The binder covers a run of exposed strands and neighboring loops on a TIGR00266 family protein, a surface where aromatic side chains sit among charged ones.

Target sequence: MVKYVLEKGPAFTILKVELNEGESIWVESGSYMLNKGDIEVKTTMGGGIVRGLLRAVAGGESLFFNIITARSKSEVWIAPPVTGDIAAVELGGEEVYIQDSSYLAHIGDVEVGVGWRGFKGLIAEGELVWVKAKGRGTVFINSFGALEHIRVGPGEKITIDNGHFVAIKGGKWNIRKFGGWKTFFLGGEGVVVDVEGPADLWVQTRNLPAFAGILGKFIPSKS

Starting minibinder, 87 residues: DPYYFMLGVPVGDGIVMVEVAGNVLAVEYKGKVRVVELDKPFTADEIIENVAESLRKILRALGEPVDEDLVEEVLDYVRKVIKLVEQ

Modelled complex:
């Protein structure tokens, strides 16, 4: 059984795992920080036959994972690319949906693949991707800024700006544009996630697309 | 205005997913996917009819009984989302 600890939180959290010989962790590309001991790294395509078929038909992004396998007792440190926190989501056969940038890693018998990809009518550019994870094991999710776990009660309804959404387990949910006269005042991509409980909902206190937009103003296009 | 939304409804040990993108509708359950495409954007009634029929076909393809209570539970939420989108 893979042992792990979350350290350096809540603003700079890293995941540390101890792998005995032959044990593995699946890690989001670019989140490996360091290792102690002898490891092997392989890249694999996420999901089963259905997930692979959907990705092939869509012709879009592939979900690739780095599988880190210990050749001897090893320690691996995993860090998200942005400042924030990490949560462990335990799965006992159920599904969790995770905003693409918030999937970090998983251990155990968990299948991970593309759960949903945004479409032209919902967003101007198609970079909204949700990851689906299902099975028995632990899924690690990361946040930009603080990570808040909200237990949505039966019949309780919450609407979240998509940029603040991290993950949902259980409940009824939908993704839509924020419509009516409010869309007129908000402009742009007013995409929201509605949730009706009972559900576990994770949200983040910073909006990565908004932050990227701010940074873009300082990146010269002609330099 | 055409309908654009995505939703998920937990039923049994899985989740029914529905996507509507103007003239394209998709339903997924337990790895089986059905896609319906029209020459025009779906109306609200057409969404409801095609989600129901797609889900029934998926249940049959899975070898599961067509549980009309399960279908209606999904349709109840689809109707809610249509109303939210129409606001």
């Amino acid at each position: 059984m893979v042992k792990y600890v979350l350290e350096k939180g809540p603003a700079f959290t890293i995941l540390k795992v101890e792998l005995n010989e032959g044990e593995s962790i699946w890690v989001e590309s670019g989140s490996y920080m360091l290792n102690k001991g002898d490891i092997e790294v392989k890249t694999t395509m996420g999901g089963g036959i259905v997930r692979g078929l959907l990705r092939a038909v869509a012709g879009g992004e592939s979900l690739f994972f780095n599988i880190i396998t210990a050749r001897s007792k090893s320690e691996v440190w995993i860090a998200p690319p942005v400042t924030g926190d990490i949560a462990a989501v335990e799965l006992g056969g159920e599904e969790v949906y995770i905003q693409d940038s918030s999937y970090l890693a998983h251990i155990g018998d968990v299948e991970v693949g593309v759960g949903w990809r945004g479409f032209k009518g919902l967003i101007a550019e198609g970079e909204l991707v949700w990851v689906k994870a299902k099975g028995r094991g632990t899924v690690f999710i990361n946040s930009f800024g603080a990570l808040e776990h909200i237990r949505v009660g039966p019949g309780e309804k919450i609407t979240i700006d998509n940029g603040h959404f991290v993950a949902i387990k259980g409940g009824k949910w939908n993704i839509r544009k924020f419509g009516g006269w409010k869309t007129f005042f908000l402009g742009g991509e007013g995409v929201v996630v509605d949730v009706e409980g009972p559900a576990d909902l994770w949200v983040q206190t910073r909006n990565l697309p908004a932050f990227a937009g701010i940074l873009g103003k300082f990146i010269p296009s002609k330099s | 205005d055409p309908y654009y939304f995505m939703l998920g409804v937990p039923v049994g040990d899985g989740i029914v997913m529905v996507e509507v993108a103007g003239n394209v509708l998709a339903v997924e359950y337990k790895g089986k996917v059905r896609v319906v495409e029209l020459d025009k954007p779906f109306t609200a009634d057409e969404i409801i009819e095609n989600v129901a029929e797609s889900l029934r076909k998926i249940l049959r393809a899975l070898g599961e009984p067509v549980d009309e209570d399960l279908v209606e539970e999904v349709l109840d939420y689809v109707r809610k989302v249509i109303k939210l989108v129409e606001q």

All structures and outcomes here are computed predictions, with no experiment behind them.

At the start, binder strand 1 pairs with the target through backbone hydrogen bonds, from M6 to target I175 and from G8 to target W173. Strand 2 lies against target Y97 and W116, and helix 2 against target N174 and R176. Each round mutates the incumbent, the best design so far, and its mutations carry forward only if the variant takes over. Residues belong to the binder unless marked as the target's.

Round 1 is Y4M+L7W+A21I. On strand 1, Y4 touches target F119 and G121, and L7 target N174; A21 on strand 2 also meets target F119. Binding drops sharply, per the model. The variant cannot be placed reliably, so no one mutation can be blamed.

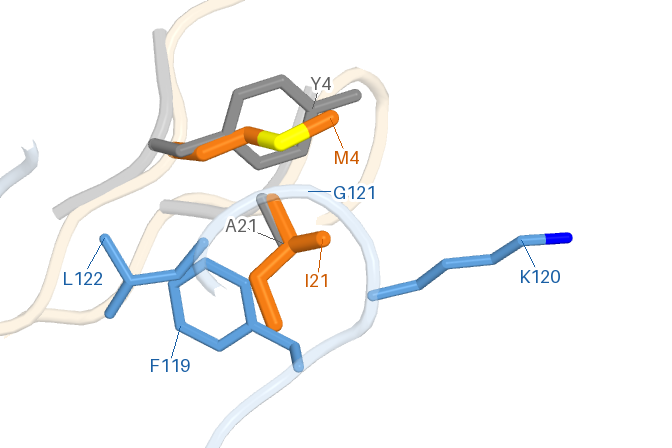
Y4M and A21I overlaid on the incumbent's pose near target F119 and G121, with old side chains gray, new ones orange and target residues blue. Dashes in these pictures mark polar contacts in a single prediction; the discussion ignores those that don't recur across predictions.

Round 2, Y4F+M6H+E19D, changes Y4 again, along with M6, which rests against target W116, W173 and I175, and strand 2's E19, hydrogen-bonded to target W116. Modeling suggests a large loss of affinity, with no dependable pose. A polar histidine may suit that hydrophobic patch poorly, though it is not tested alone.

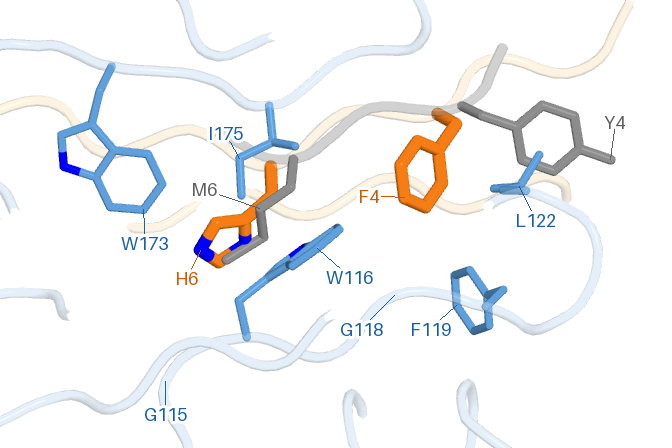
M6H and Y4F near target W116, F119 and W173.

Round 3 is V9E+G31F+Q87T. V9 on strand 1 touches target K172; in the loops, G31 has no steady partner and Q87 grazes target G179. In the prediction, this seems to hurt binding badly. E9 gains a salt bridge to target K172 and F31 reaches target E111, K132 and K134, but the binder shifts, perhaps at the expense of its overall fit.

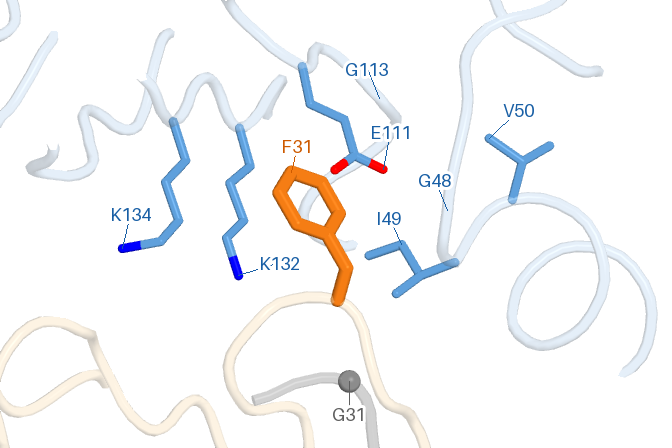
G31F near target E111, K132 and K134.

Round 4, L84D, replaces a helix 2 leucine lying against target R176. It reads as a large loss for predicted binding. D84 gives up that contact and sits near target D194, so lost packing and charge repulsion are both likely causes.

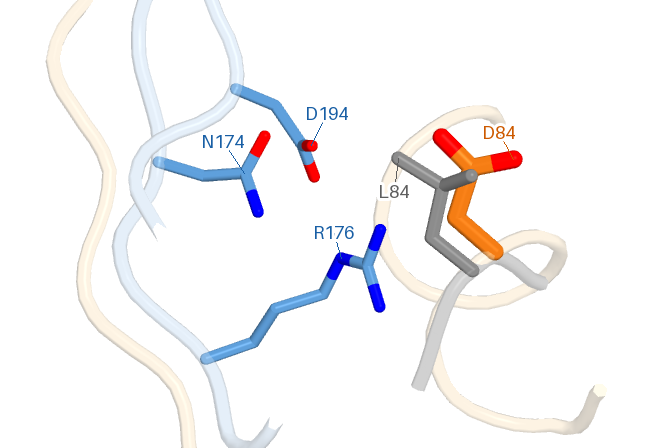
L84D near target R176 and D194.

Round 5, K80E, reverses a helix 2 charge that sits near target K157 and forms a salt bridge with target E196. Binding rises, per the model, and the variant becomes the incumbent. E80 now pairs with target K157 while facing the like charge of target E196, and Y77 gains packing against target N174. One attraction is traded for another, which suggests that target K157 is the more useful partner.

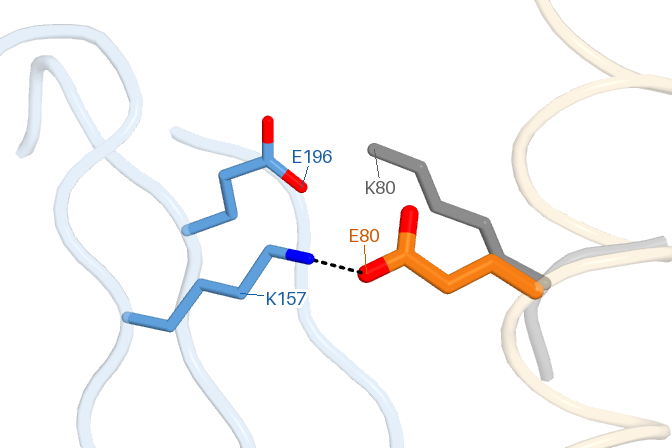
K80E with target K157 and E196.

Round 6, L84M, returns to the leucine on target R176. Modeling suggests the binder loses affinity. M84 touches both target R176 and D194, but Y77 loses its packing against target N174. The longer, more flexible side chain may seat the helix less well.

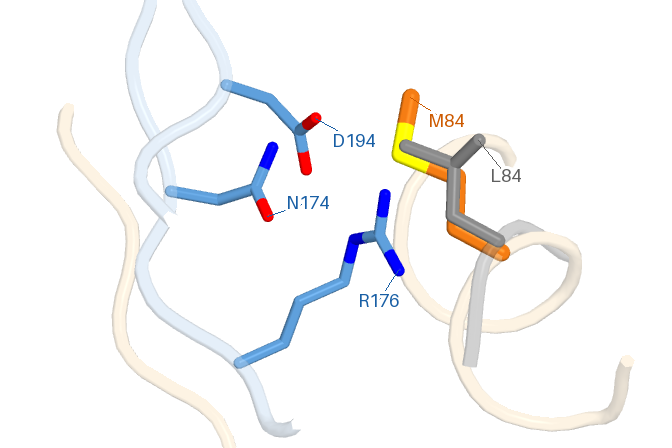
L84M near target N174, R176 and D194.

Round 7 is P10K+V24P+Y77M+L84W. P10 on strand 1 touches target G171 and K172, and V24 on strand 3 target L54. On helix 2, Y77 spans target K172 to N174 and L84 meets target R176. The set seems very harmful to modeled binding, and no clear placement emerges. Proline within a strand and the loss of Y77's hydrogen bond to target N174 are both suspects.

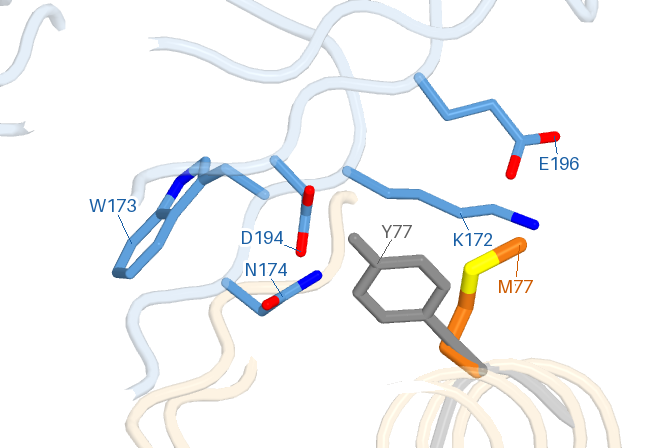
Y77M overlaid on the incumbent's pose near target K172, W173 and N174.

Round 8, V81W, enlarges a helix 2 residue that contacts target N174. The computed result is a heavy loss for binding. The pose is too uncertain to read, but tryptophan is probably too bulky for the space between helix and target.

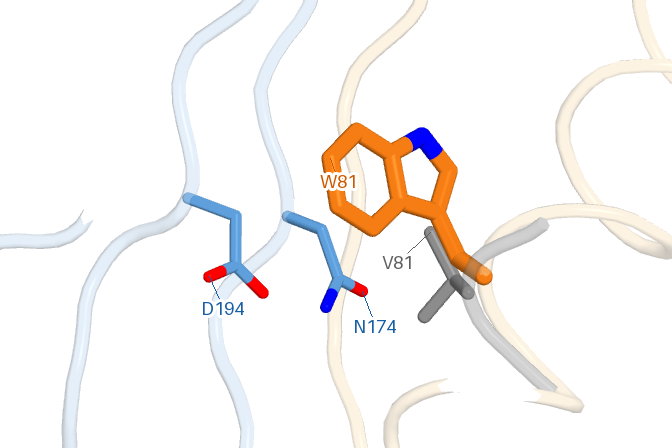
V81W near target N174 and D194.

Round 9 is M6Q+L7W+M17Y+V35T. In the incumbent, M6 and strand 2's M17 share target W116 and W173, L7 touches target N174, and V35 on strand 4 brushes target L53 and A56. Predicted binding drops steeply, with no trustworthy pose. Added polarity beside the target's tryptophans could contribute, as could bulk at position 7.

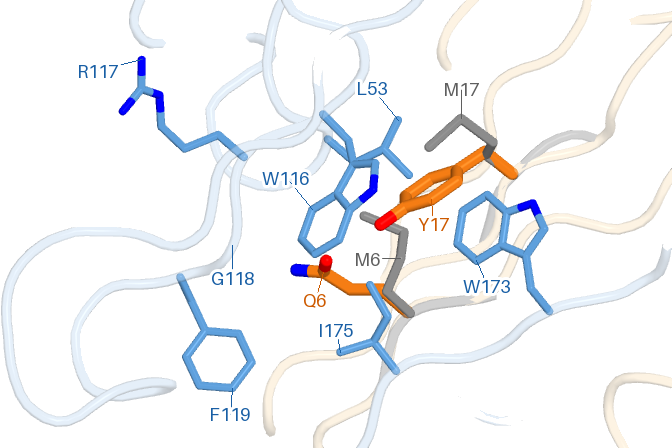
M6Q and M17Y overlaid on the incumbent's pose near target W116, W173 and I175.

Round 10 is V18T+E19G+V81Y. On strand 2, V18 skims target L53 and E19 lies against target L53 and L54, while V81 meets target N174. Modeling suggests much weaker affinity and leaves the placement unresolved. Glycine may loosen the strand, and position 81 again receives a large ring.

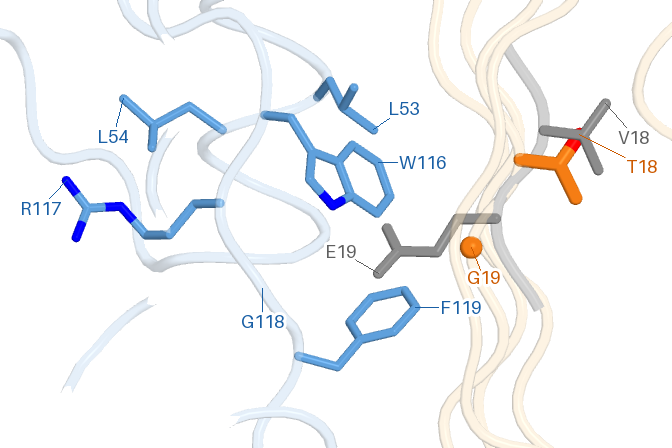
E19G and V18T near target L53, L54 and W116.

Round 11 is L7P+G8N+E19L+A21G. L7 contacts target N174, G8 bonds to the backbone of target W173, E19 touches target L53 and L54, and A21 target F119. These seem to hurt predicted binding severely. No reliable complex is available to inspect, but proline lacks a backbone NH and could disrupt strand 1.

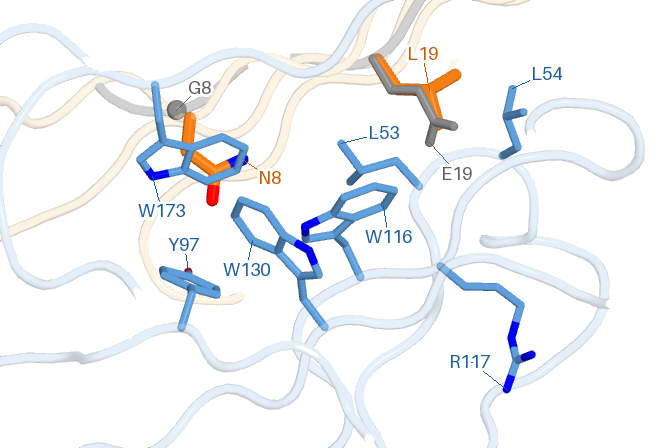
E19L and G8N overlaid on the incumbent's pose near target L53, W116 and W173.

Round 12 is G8V+I15Y+A26M+E28L. G8 pairs with target W173, I15 on strand 2 touches target E95 and Y97, and A26 and E28 on strand 3 touch target L53. This amounts to a large loss for modeled binding. V8 keeps the backbone bond, Y15 loses target Y97, M26 adds target L54 and L28 moves to target V50. M17 also leaves target W173, so the larger side chains may disturb packing on the target's aromatics.

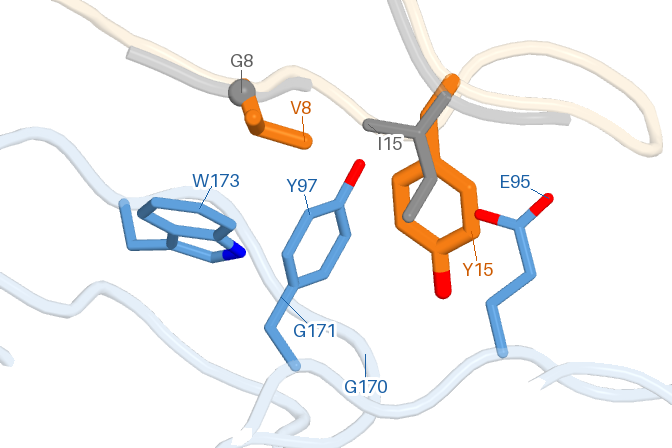
G8V and I15Y near target E95, Y97 and W173.

Round 13, Y4Q+G8Y+V9W+E28L, changes residues that meet target F119, W173, K172 and L53, respectively. Binding falls far, per the model, and no credible pose remains. Two adjacent large aromatics might crowd the pairing strand, but the causes cannot be separated.

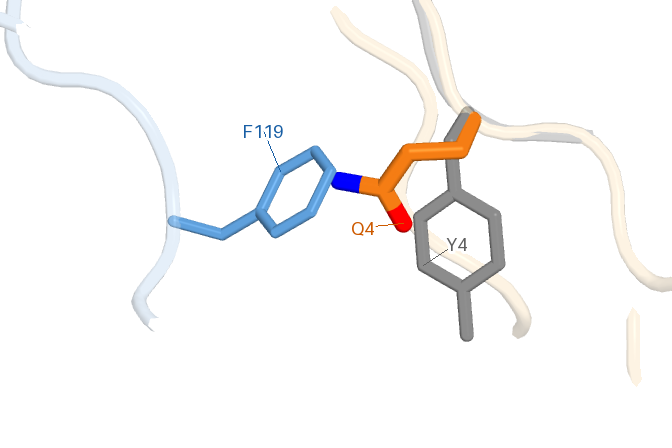
Y4Q overlaid on the incumbent's pose near target F119.

Round 14, Y77E, replaces the helix 2 ring that covers target K172, W173 and N174 and hydrogen-bonds to the last. Modeling suggests a major loss of affinity. E77 forms a salt bridge with target K172 but loses the other two partners and sits near target E196, while E80 parts from target K157. One new charge pair apparently cannot replace the tyrosine's packing and hydrogen bond.

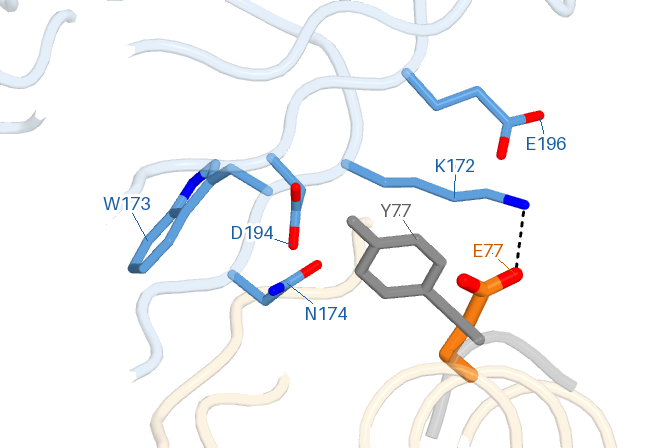
Y77E near target K172, N174 and E196.

Round 15 is Y4E+I15V+M17V. Y4 touches target F119, I15 target E95 and Y97, and M17 target Y97, W116 and W173. The combination seems to help predicted binding, and all three join the incumbent. E4 meets target L122 and forms a salt bridge with target K177, V15 keeps both partners, and V17 keeps only target W173. E28 also regains its starting salt bridge to target K132. Valine's preference for strands may help, though no mutation can be credited alone.

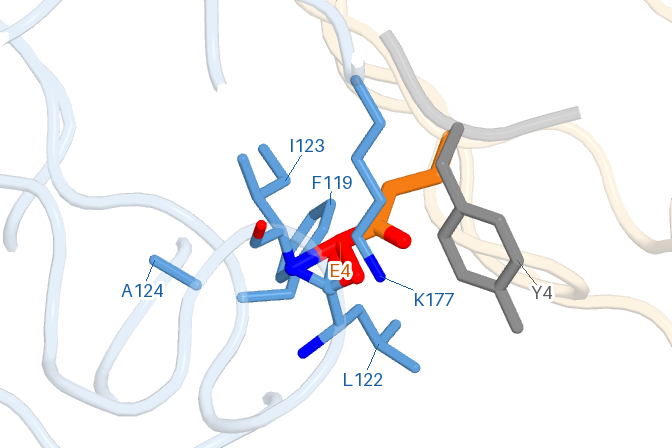
Y4E near target F119, L122 and K177.

Round 16 is D1S+L7A+P10S+E37K. L7 touches target N174 and P10 target G171 and K172, while terminal D1 and strand 4's E37 have no steady partners. The result is a gain for computed binding, and all four carry forward. A7 still meets target N174, and S1 and K37 stay unengaged. S10 hydrogen-bonds to the backbone of target G170 and G171, and loop residue D13 settles against target G93 and E94. Serine offers a hydroxyl and a backbone NH that proline lacks, a plausible reason that this combination cannot isolate.

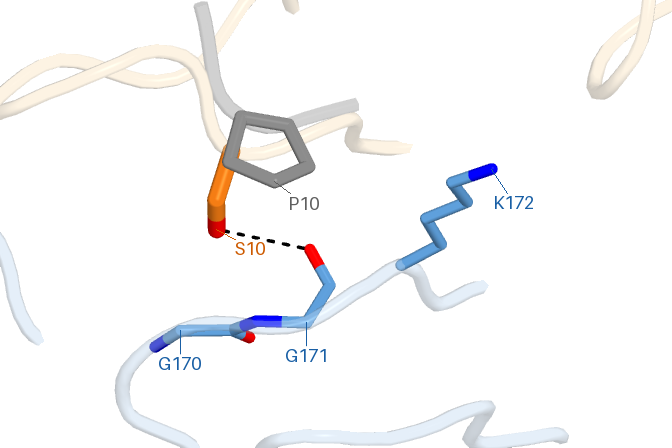
P10S near target G170, G171 and K172.

Round 17, E4Y, restores the starting tyrosine; in the current incumbent, E4 rests on target F119. Binding holds about steady, per the model, and E4 stays. Y4 touches target F119 and G121, and V15 gains a backbone hydrogen bond to target E95. The tie suggests that glutamate is not essential to the earlier gain.

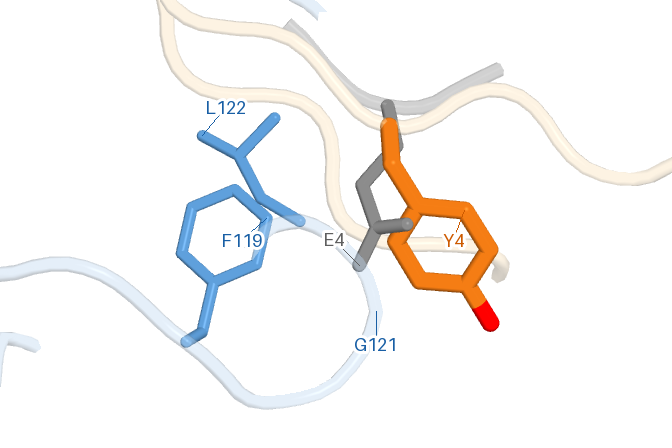
E4Y near target F119, G121 and L122.

Round 18, A21V, changes a strand 2 alanine that now has no steady target contact. Modeling suggests the binder retains about the same affinity, and the incumbent keeps A21. V21 reaches target F119, but that contact appears to add little.

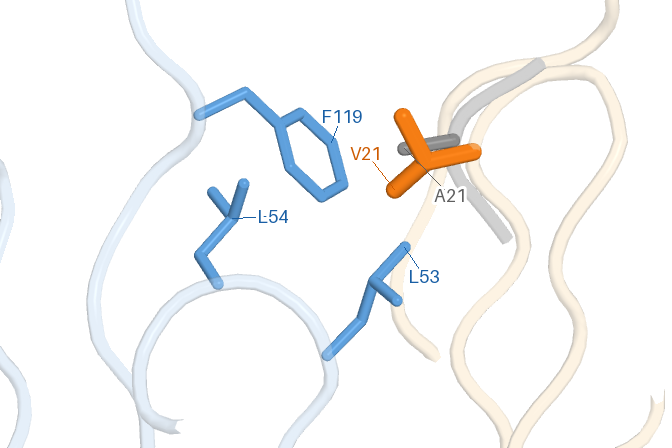
A21V near target L53, L54 and F119.

The best design overall comes from round 16. It carries D1S+Y4E+L7A+P10S+I15V+M17V+E37K+K80E and is predicted to bind far better than the start.

Final sequence: SPYEFMAGVSVGDGVVVVEVAGNVLAVEYKGKVRVVKLDKPFTADEIIENVAESLRKILRALGEPVDEDLVEEVLDYVREVIKLVEQ

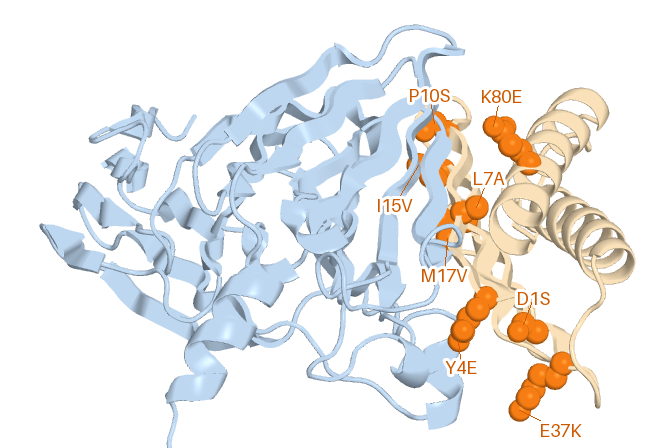
The whole final complex, with the target pale blue, the binder pale orange and side chains that differ from the start as orange spheres.

Against this target, the predictions favor a binder whose strand 1 pairs with the backbone of target G171, W173 and I175. That strand has methionine at 6 against the target's tryptophans, glycine at 8 and, as part of a joint change, alanine at 7 and serine at 10. On strand 2, valines at 15 and 17, also introduced together, cover target Y97 and W173. Position 4 accepts glutamate or tyrosine, and position 21 alanine or valine.

The clearest evidence comes from single mutations on helix 2. There the predictions favor tyrosine at 77 across target K172 to N174, glutamate at 80 facing target K157, a compact valine at 81 and leucine at 84 against target R176. They disfavor an acid at 77 or 84, methionine at 84 and a large ring at 81. With less certainty, because these changes come only in combinations, they also disfavor polar residues at 6, bulk at 7 or 8, and new prolines within the strands.